Mutations in a minibinder directed at a Rhodospirillales hydrogenase

The site on this hydrogenase from Rhodospirillales poses a mixed chemical problem. Its largely helical surface sets nonpolar side chains among charged residues and exposed backbone, so a binder must cover greasy patches without stranding polar groups away from water.

Target sequence: MCLGIPMQVLETDGFTARCTGRGEERRVNVMLIEDVPEGGWVLVHLDRAVRPLEAEEVEPLNRALDAILLAAKGENVDHLFADLIEKATA

Starting sequence of the 94-residue minibinder: SEYIEMIREALESMEKQGSKTYKLIKKYLKEPPPKVKEVIERVIKKAGEEPAAELVLAHAALHALLGPAPGEDPEKKEKAEKLFIDTAEAYLAQ

Backbone model:
Amino acid sequence: MCLGIPMQVLETDGFTARCTGRGEERRVNVMLIEDVPEGGWVLVHLDRAVRPLEAEEVEPLNRALDAILLAAKGENVDHLFADLIEKATA
Amino acid sequence: SEYIEMIREALESMEKQGSKTYKLIKKYLKEPPPKVKEVIERVIKKAGEEPAAELVLAHAALHALLGPAPGEDPEKKEKAEKLFIDTAEAYLAQ
């Protein structure tokens, strides 16, 4: 199992796309998903696009990935979930 | 793999700290929505003796908890469930 990361399409020829995200740039295989235009987002697993992402999905996905990375380093991540924690305690 | 180890370290750290985030993950997995429950059962069935199932499910729960704000709105609820399902389906597709 691998973590999927959100990446933004910079250019595409319909077979591969140059994508950027989380401080990386990769050439990503997009042959198995519907076309995603420049500026659109994809969920990338290794070097393959799994599916398109809606713009509002990007920030929550990155926050979850940040939580995993920070928690693995021993940091408390409750601040990333403050809205949900506030509702649960209200 | 490297990703599985990272998830394991993250969950162990959150559990040791008694974090509120860890409690939300456990609550979500203990009382999941019906569509999420079906996917959880498929992950467990596929995992058999594989220890990664709990880690995958906890990872999926994080995505659902952070998805478009859940609530009484059916559309927002479906989007949160979709994030869980997408994460779990990536595991099932391996």
């Amino acid at each position: 199992m691998c973590l999927g990361i959100p990446m933004q399409v910079l250019e595409t020829d319909g077979f591969t796309a140059r994508c950027t995200g989380r401080g990386e740039e990769r050439r990503v295989n997009v042959m198995l998903i519907e076309d995603v235009p420049e500026g659109g987002w994809v969920l990338v697993h290794l070097d393959r696009a799994v599916r398109p992402l809606e713009a509002e999905e990007v920030e929550p996905l990155n926050r979850a990935l940040d939580a995993i990375l920070l928690a693995a380093k021993g940091e408390n991540v409750d601040h990333l979930f403050a809205d949900l924690i506030e509702k649960a305690t209200a | 793999s490297e990703y599985i180890e990272m998830i394991r370290e993250a969950l162990e750290s959150m559990e040791k700290q008694g974090s509120k985030t860890y409690k939300l993950i456990k609550k979500y997995l203990k009382e999941p929505p019906p569509k999420v429950k079906e996917v959880i059962e498929r992950v467990i069935k596929k995992a058999g003796e594989e220890p990664a199932a709990e880690l995958v499910l906890a990872h999926a729960a994080l995505h659902a908890l952070l998805g478009p704000a859940p609530g009484e709105d059916p559309e927002k609820k479906e989007k949160a469930e979709k994030l869980f399902i997408d994460t779990a389906e990536a595991y099932l597709a391996q």

All structures and binding effects described here were computed, and none was measured. Each variant was compared with its parent, the best design up to that point. Residues belong to the binder unless assigned to the target.

The variant p.Lys20Glu with p.Leu65Tyr came out ahead of the starting design in the prediction and became the parent. Position 20, in helix 2, still touched target Ile85 and hydrogen-bonded to target Asp78 through its backbone, which a charge reversal leaves available. Tyr65, in helix 4, lost leucine's contact with target Leu84. The binder shifted, and the local contacts did not explain the gain.

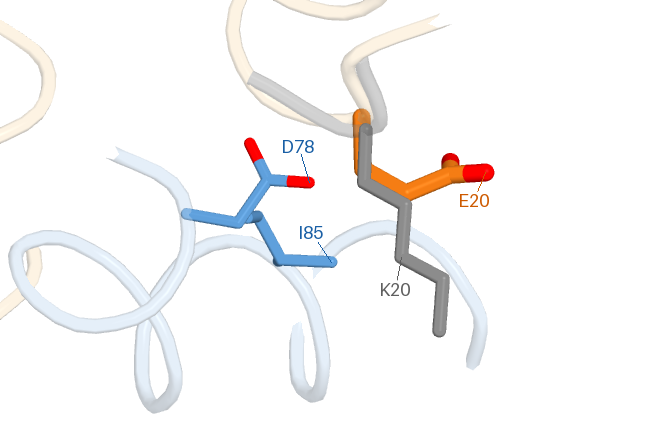
The p.Lys20Glu mutation beside target Asp78 and Ile85, with the old side chain gray, the new one orange and target residues blue. Here and below, any dashes link polar atoms that lie close in one sampled model; only those that persist from model to model count as bonds in the text.

Combining p.Met6Ser with p.Asp86Ile produced a large predicted loss. In helix 1, Met6 had rested against target Ile68 and Leu69, whereas serine scarcely reached the surface. In helix 5, Ile86 still touched target Arg51 but could not form aspartate's salt bridge. The binder moved, and either mutation could have been responsible.

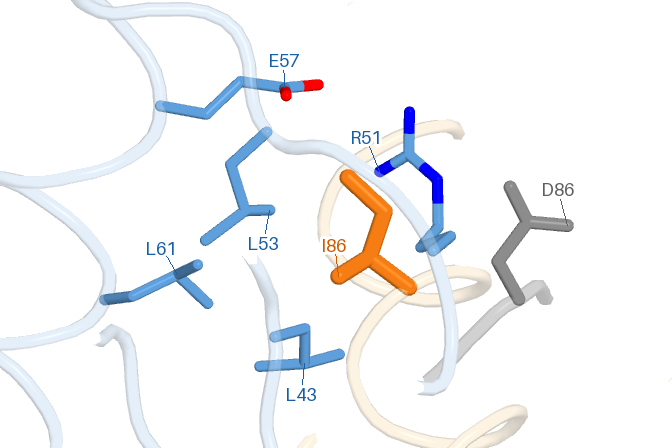
The p.Asp86Ile mutation with target Arg51 and its neighbors.

The pair p.Ala10Val and p.Lys79Arg fell far behind in the prediction. Val10 kept alanine's contacts with target Ile68, Ala71 and Ala72, while Arg79 retained a salt bridge to target Glu56 but not Glu54. The binder shifted and nearby helix 1 contacts disappeared, suggesting that branched valine crowded a close fit.

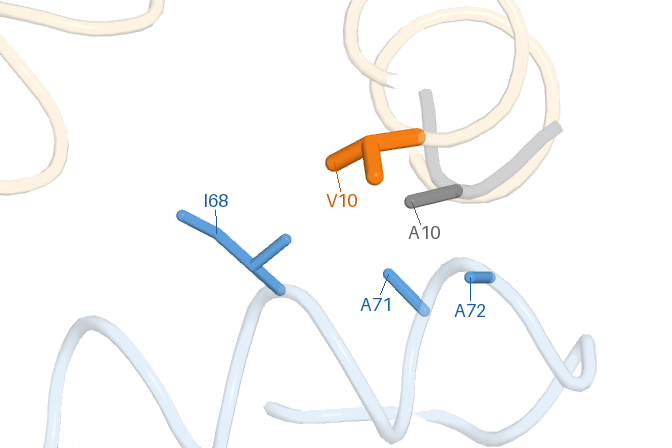
The p.Ala10Val mutation facing target Ile68, Ala71 and Ala72.

A predicted gain followed p.Ser13Asn with p.Thr87Leu, and both were carried forward. Ser13 had hydrogen-bonded to the backbone of target Ala71, and the longer asparagine also reached that of target Ala72. Leu87, in helix 5, kept threonine's contact with target Leu3 while offering more nonpolar surface. Either could have helped.

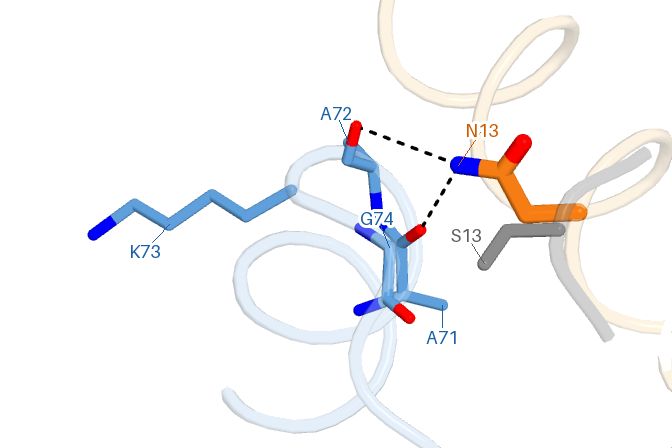
The p.Ser13Asn mutation alongside target Ala71 through Gly74.

With p.Leu83Tyr and the reversion p.Leu87Thr, the design came out behind in the prediction. Tyr83 pressed against target Leu61, which leucine had only grazed, but Thr87 lost contact with target Leu3. Reduced nonpolar coverage at 87 may have outweighed any benefit at 83.

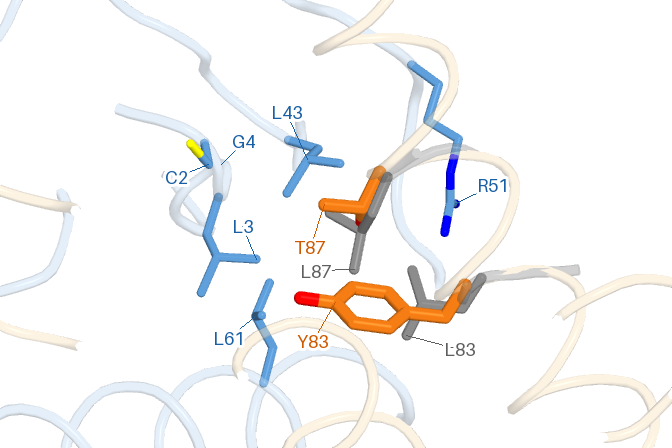
The p.Leu83Tyr and p.Leu87Thr mutations near target Leu3, Leu43, Arg51 and Leu61.

Pairing p.Ala10Gln with p.Ala90Tyr brought a large predicted loss. Tyr90 stayed against target Val50 and added hydrogen bonds to target His45 and Arg48. Gln10, however, lost target Ile68 and Ala72 as the binder shifted. As with valine, a larger residue at 10 may have displaced helix 1.

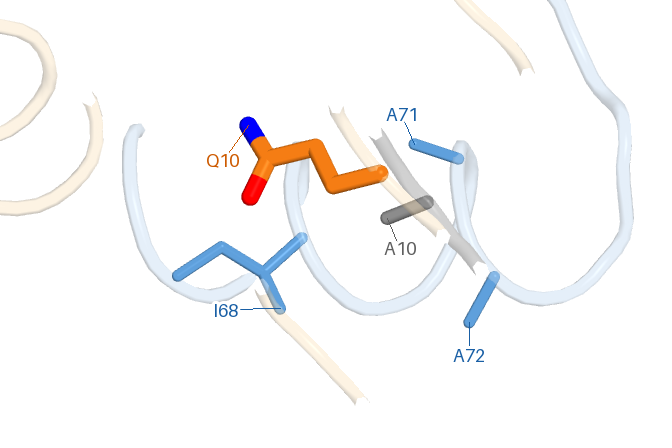
The p.Ala10Gln mutation facing target Ile68, Ala71 and Ala72.

The prediction placed p.Met14Phe with p.Tyr65Leu behind the parent. Phe14 kept target Ala71 and added target Val77, while Leu65 touched target Leu84, as tyrosine did in this parent. Nearby, Leu66 and Ala69 lost target Leu84 and Gly67 lost its hydrogen bond to target Arg63, which may account for the result.

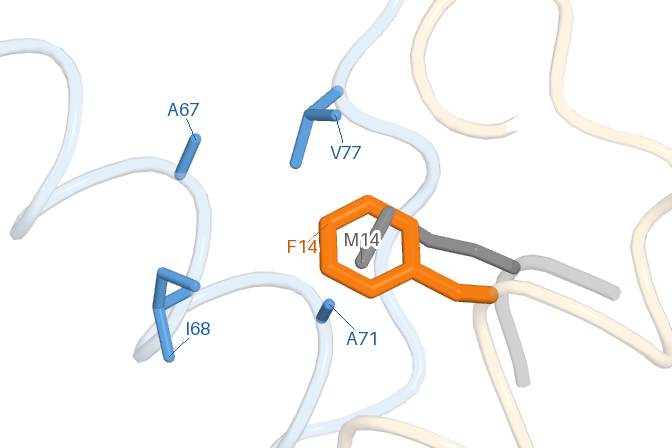
The p.Met14Phe mutation near target Ala71 and Val77.

The variant p.Leu24Ile with p.Leu87Phe gave a predicted loss. Ile24, in helix 2, added target Ala88 to its contacts with target Leu84 and Ile85. Phe87 exchanged target Leu3 for target Gly4, Leu43 and Leu61. Meanwhile Leu62 parted from target Ala64 and Phe81, so the new shapes may have compromised packing elsewhere.

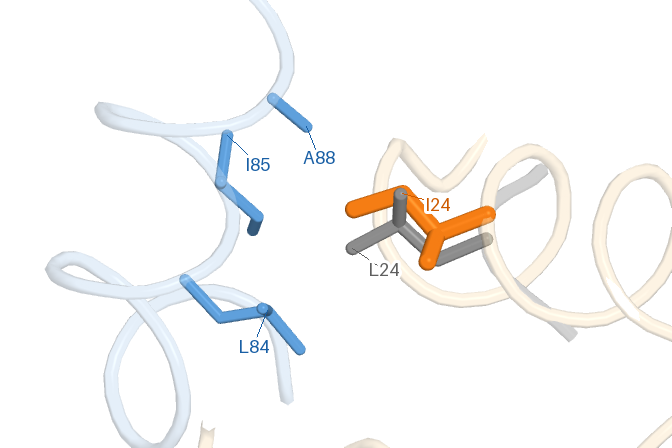
The p.Leu24Ile mutation beside target Leu84, Ile85 and Ala88.

Together, p.Glu20Arg and p.His63Ser came out ahead in the prediction and formed the new parent. Arg20 kept the same contacts, though its positive charge may have better suited target Asp78. In helix 4, Ser63 touched only target Leu61, giving up histidine's contacts with target Ala64 and Leu65 and its hydrogen bond to the target Gly4 backbone. Leu55 now reached target Leu3 and Ile68, perhaps because the smaller residue let the helix settle.

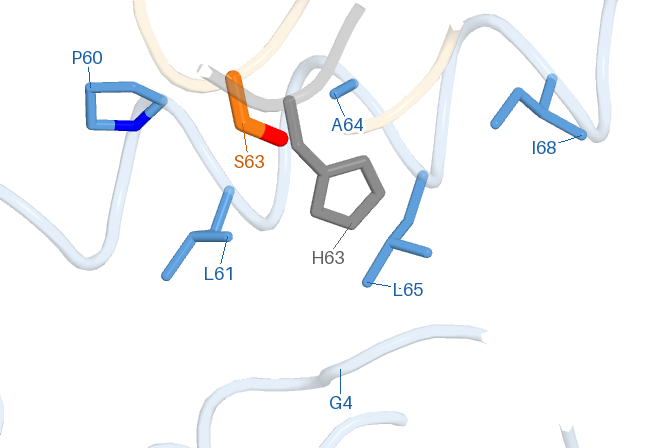
The p.His63Ser mutation among target Gly4, Leu61, Ala64 and Leu65.

Introducing p.Asn13Glu and p.Ser63Ile led to a predicted loss. Ile63 reached target Leu65 as well as Leu61, but Glu13 merely touched target Gly74 and lost the hydrogen bonds to target Ala71 and Ala72. Unlike an amide, a carboxylate cannot donate hydrogen bonds to backbone carbonyls, a plausible cost here.

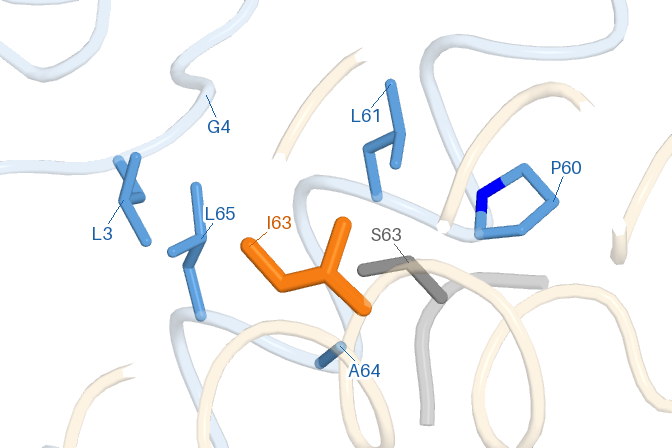
The p.Ser63Ile mutation near target Leu61 and Leu65.

The combination of p.Gly71Gln and p.Asp86Tyr landed far behind in the prediction. Gln71, at a loop position previously without steady contact, only brushed target Lys87. Tyr86 lay against target Arg51 without a salt bridge, again suggesting that neutral bulk was a poor substitute for aspartate.

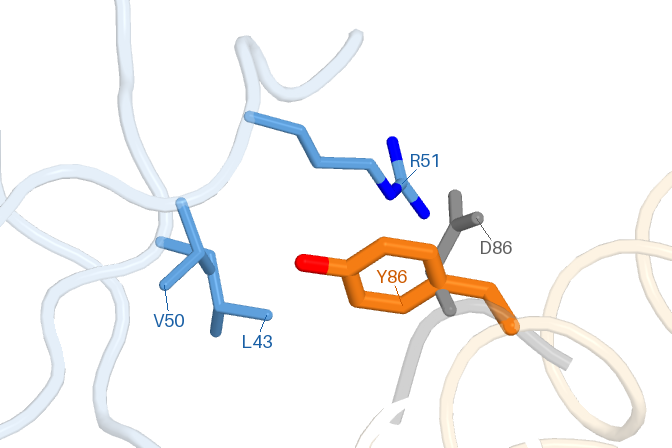
The p.Asp86Tyr mutation with target Leu43, Val50 and Arg51.

For p.Gly67Ile with p.Leu87Val, the result was a predicted loss. In the loop, Ile67 touched target Pro60 in place of glycine's backbone hydrogen bond to target Arg63. Leu87 had contacted target Gly4, Leu43 and Leu61 in this parent, whereas valine was apparently too short to hold any of them.

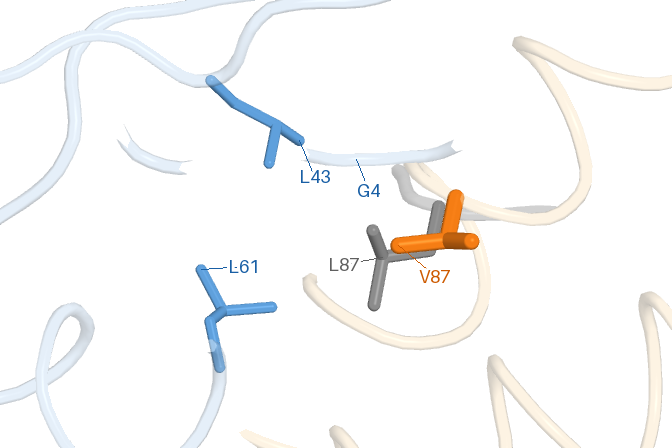
The p.Leu87Val mutation facing target Gly4, Leu43 and Leu61.

The mutations p.Leu24Phe and p.Leu83Gly gave a large predicted loss. Phe24 retained target Leu84 but lost target Ile85 and Ala88, and Gly83 had no side chain to meet target Leu61. Glycine's flexibility may also have destabilized helix 5.

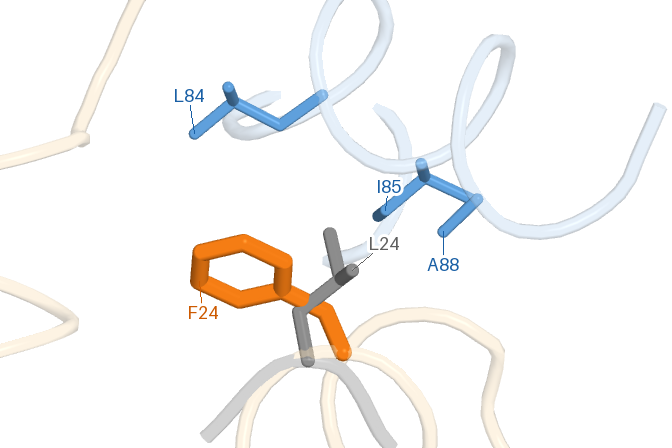
The p.Leu24Phe mutation beside target Leu84, Ile85 and Ala88.

The variant p.Tyr3Leu with p.Asp86Glu came out far behind in the prediction. Position 3, in helix 1, traded target Met1 for target Cys2 and Leu65, while Glu86 preserved the salt bridge to target Arg51. These contacts did not explain so large a loss, although the missing ring or the longer acid could have altered the fit.

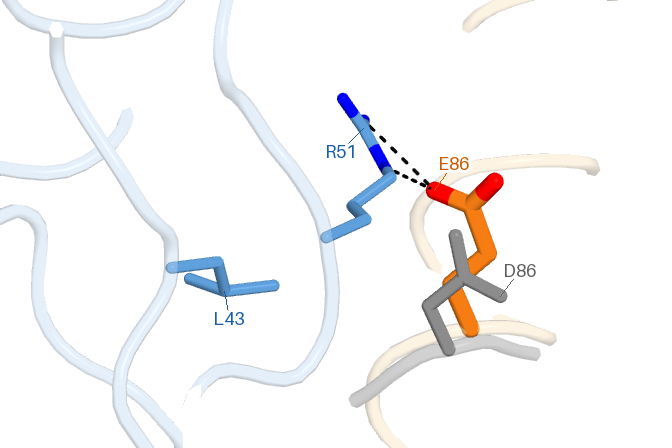
The p.Asp86Glu mutation with target Leu43 and Arg51.

Joining p.Asn13Val to p.Leu83Asn caused a large predicted loss. Val13 touched target Ala71 and Gly74 but could not reproduce asparagine's hydrogen bonds. Asn83 left target Leu61 and only skimmed target Arg51 and Glu57. Each position probably received a polarity ill suited to its surroundings.

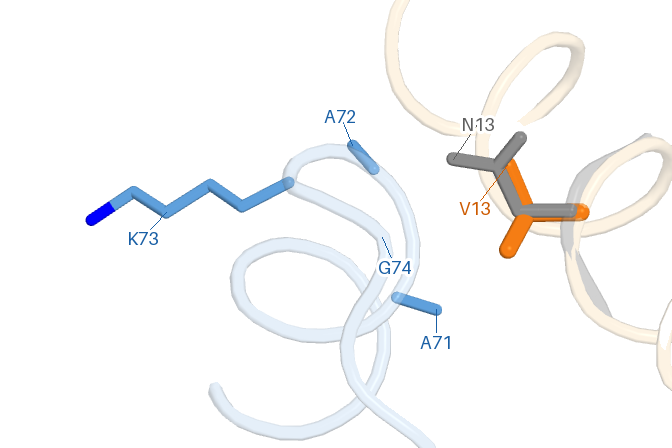
The p.Asn13Val mutation alongside target Ala71 through Gly74.

The pair p.Arg20Lys and p.Ala60Met yielded a predicted gain and was kept. Lys20 preserved the positive charge and the contacts with target Asp78 and Ile85. Met60, in helix 4, reached target Leu3 where alanine had made no steady contact, and Met6 and Ile7 met target Ile68, although Leu55 lost its contacts. The new packing was a plausible cause, but neither mutation was tested alone.

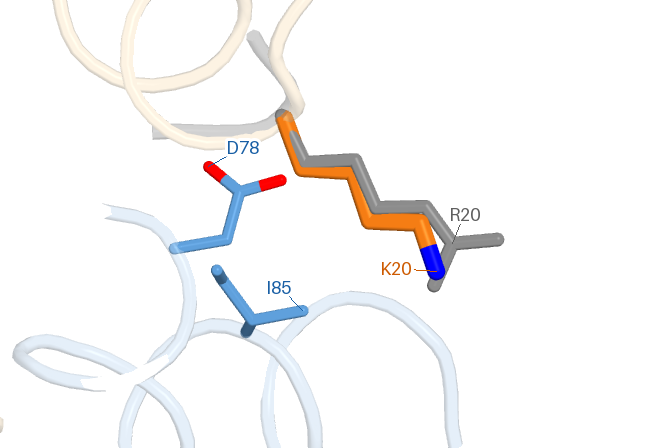
The p.Arg20Lys mutation beside target Asp78 and Ile85.

This variant was the best overall and stood far ahead of the start in the prediction, with a confidently modelled interface. It carried p.Ser13Asn, p.Ala60Met, p.His63Ser, p.Leu65Tyr and p.Thr87Leu, position 20 having returned to lysine.

Final sequence: SEYIEMIREALENMEKQGSKTYKLIKKYLKEPPPKVKEVIERVIKKAGEEPAAELVLAHMALSAYLGPAPGEDPEKKEKAEKLFIDLAEAYLAQ

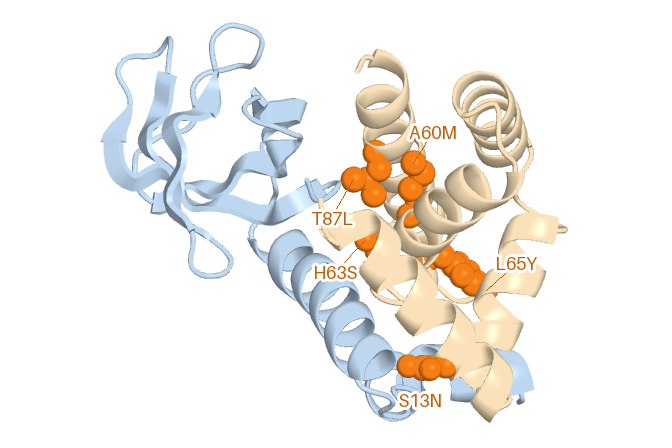
The whole final complex, with the target pale blue, the binder pale orange and side chains that differ from the start as orange spheres.

Because mutations came in pairs, preferences at single positions remain inferences. The predictions favor broad nonpolar coverage: Met6, Ile7 and Leu62 on target Ile68; Tyr3, His59 and Met60 around target Leu3; and Leu24, Tyr65 and Leu66 around target Leu84. They also favor leucine at 83 and 87, the latter against target Leu3 and Leu43, and small residues at 10 and probably 63. The favored polar anchors are an Asn13 amide at the backbone of target Ala71 and Ala72, hydrogen bonds from positions 20 and 21 to target Asp78, and Asp86 paired with target Arg51. The predictions argue against enlarging Ala10, removing the hydrogen-bond donor at 13, replacing Gly67 or Asp86, and exchanging the leucines at 24, 83 and 87 for aromatic residues or, at the latter two, for smaller or polar ones.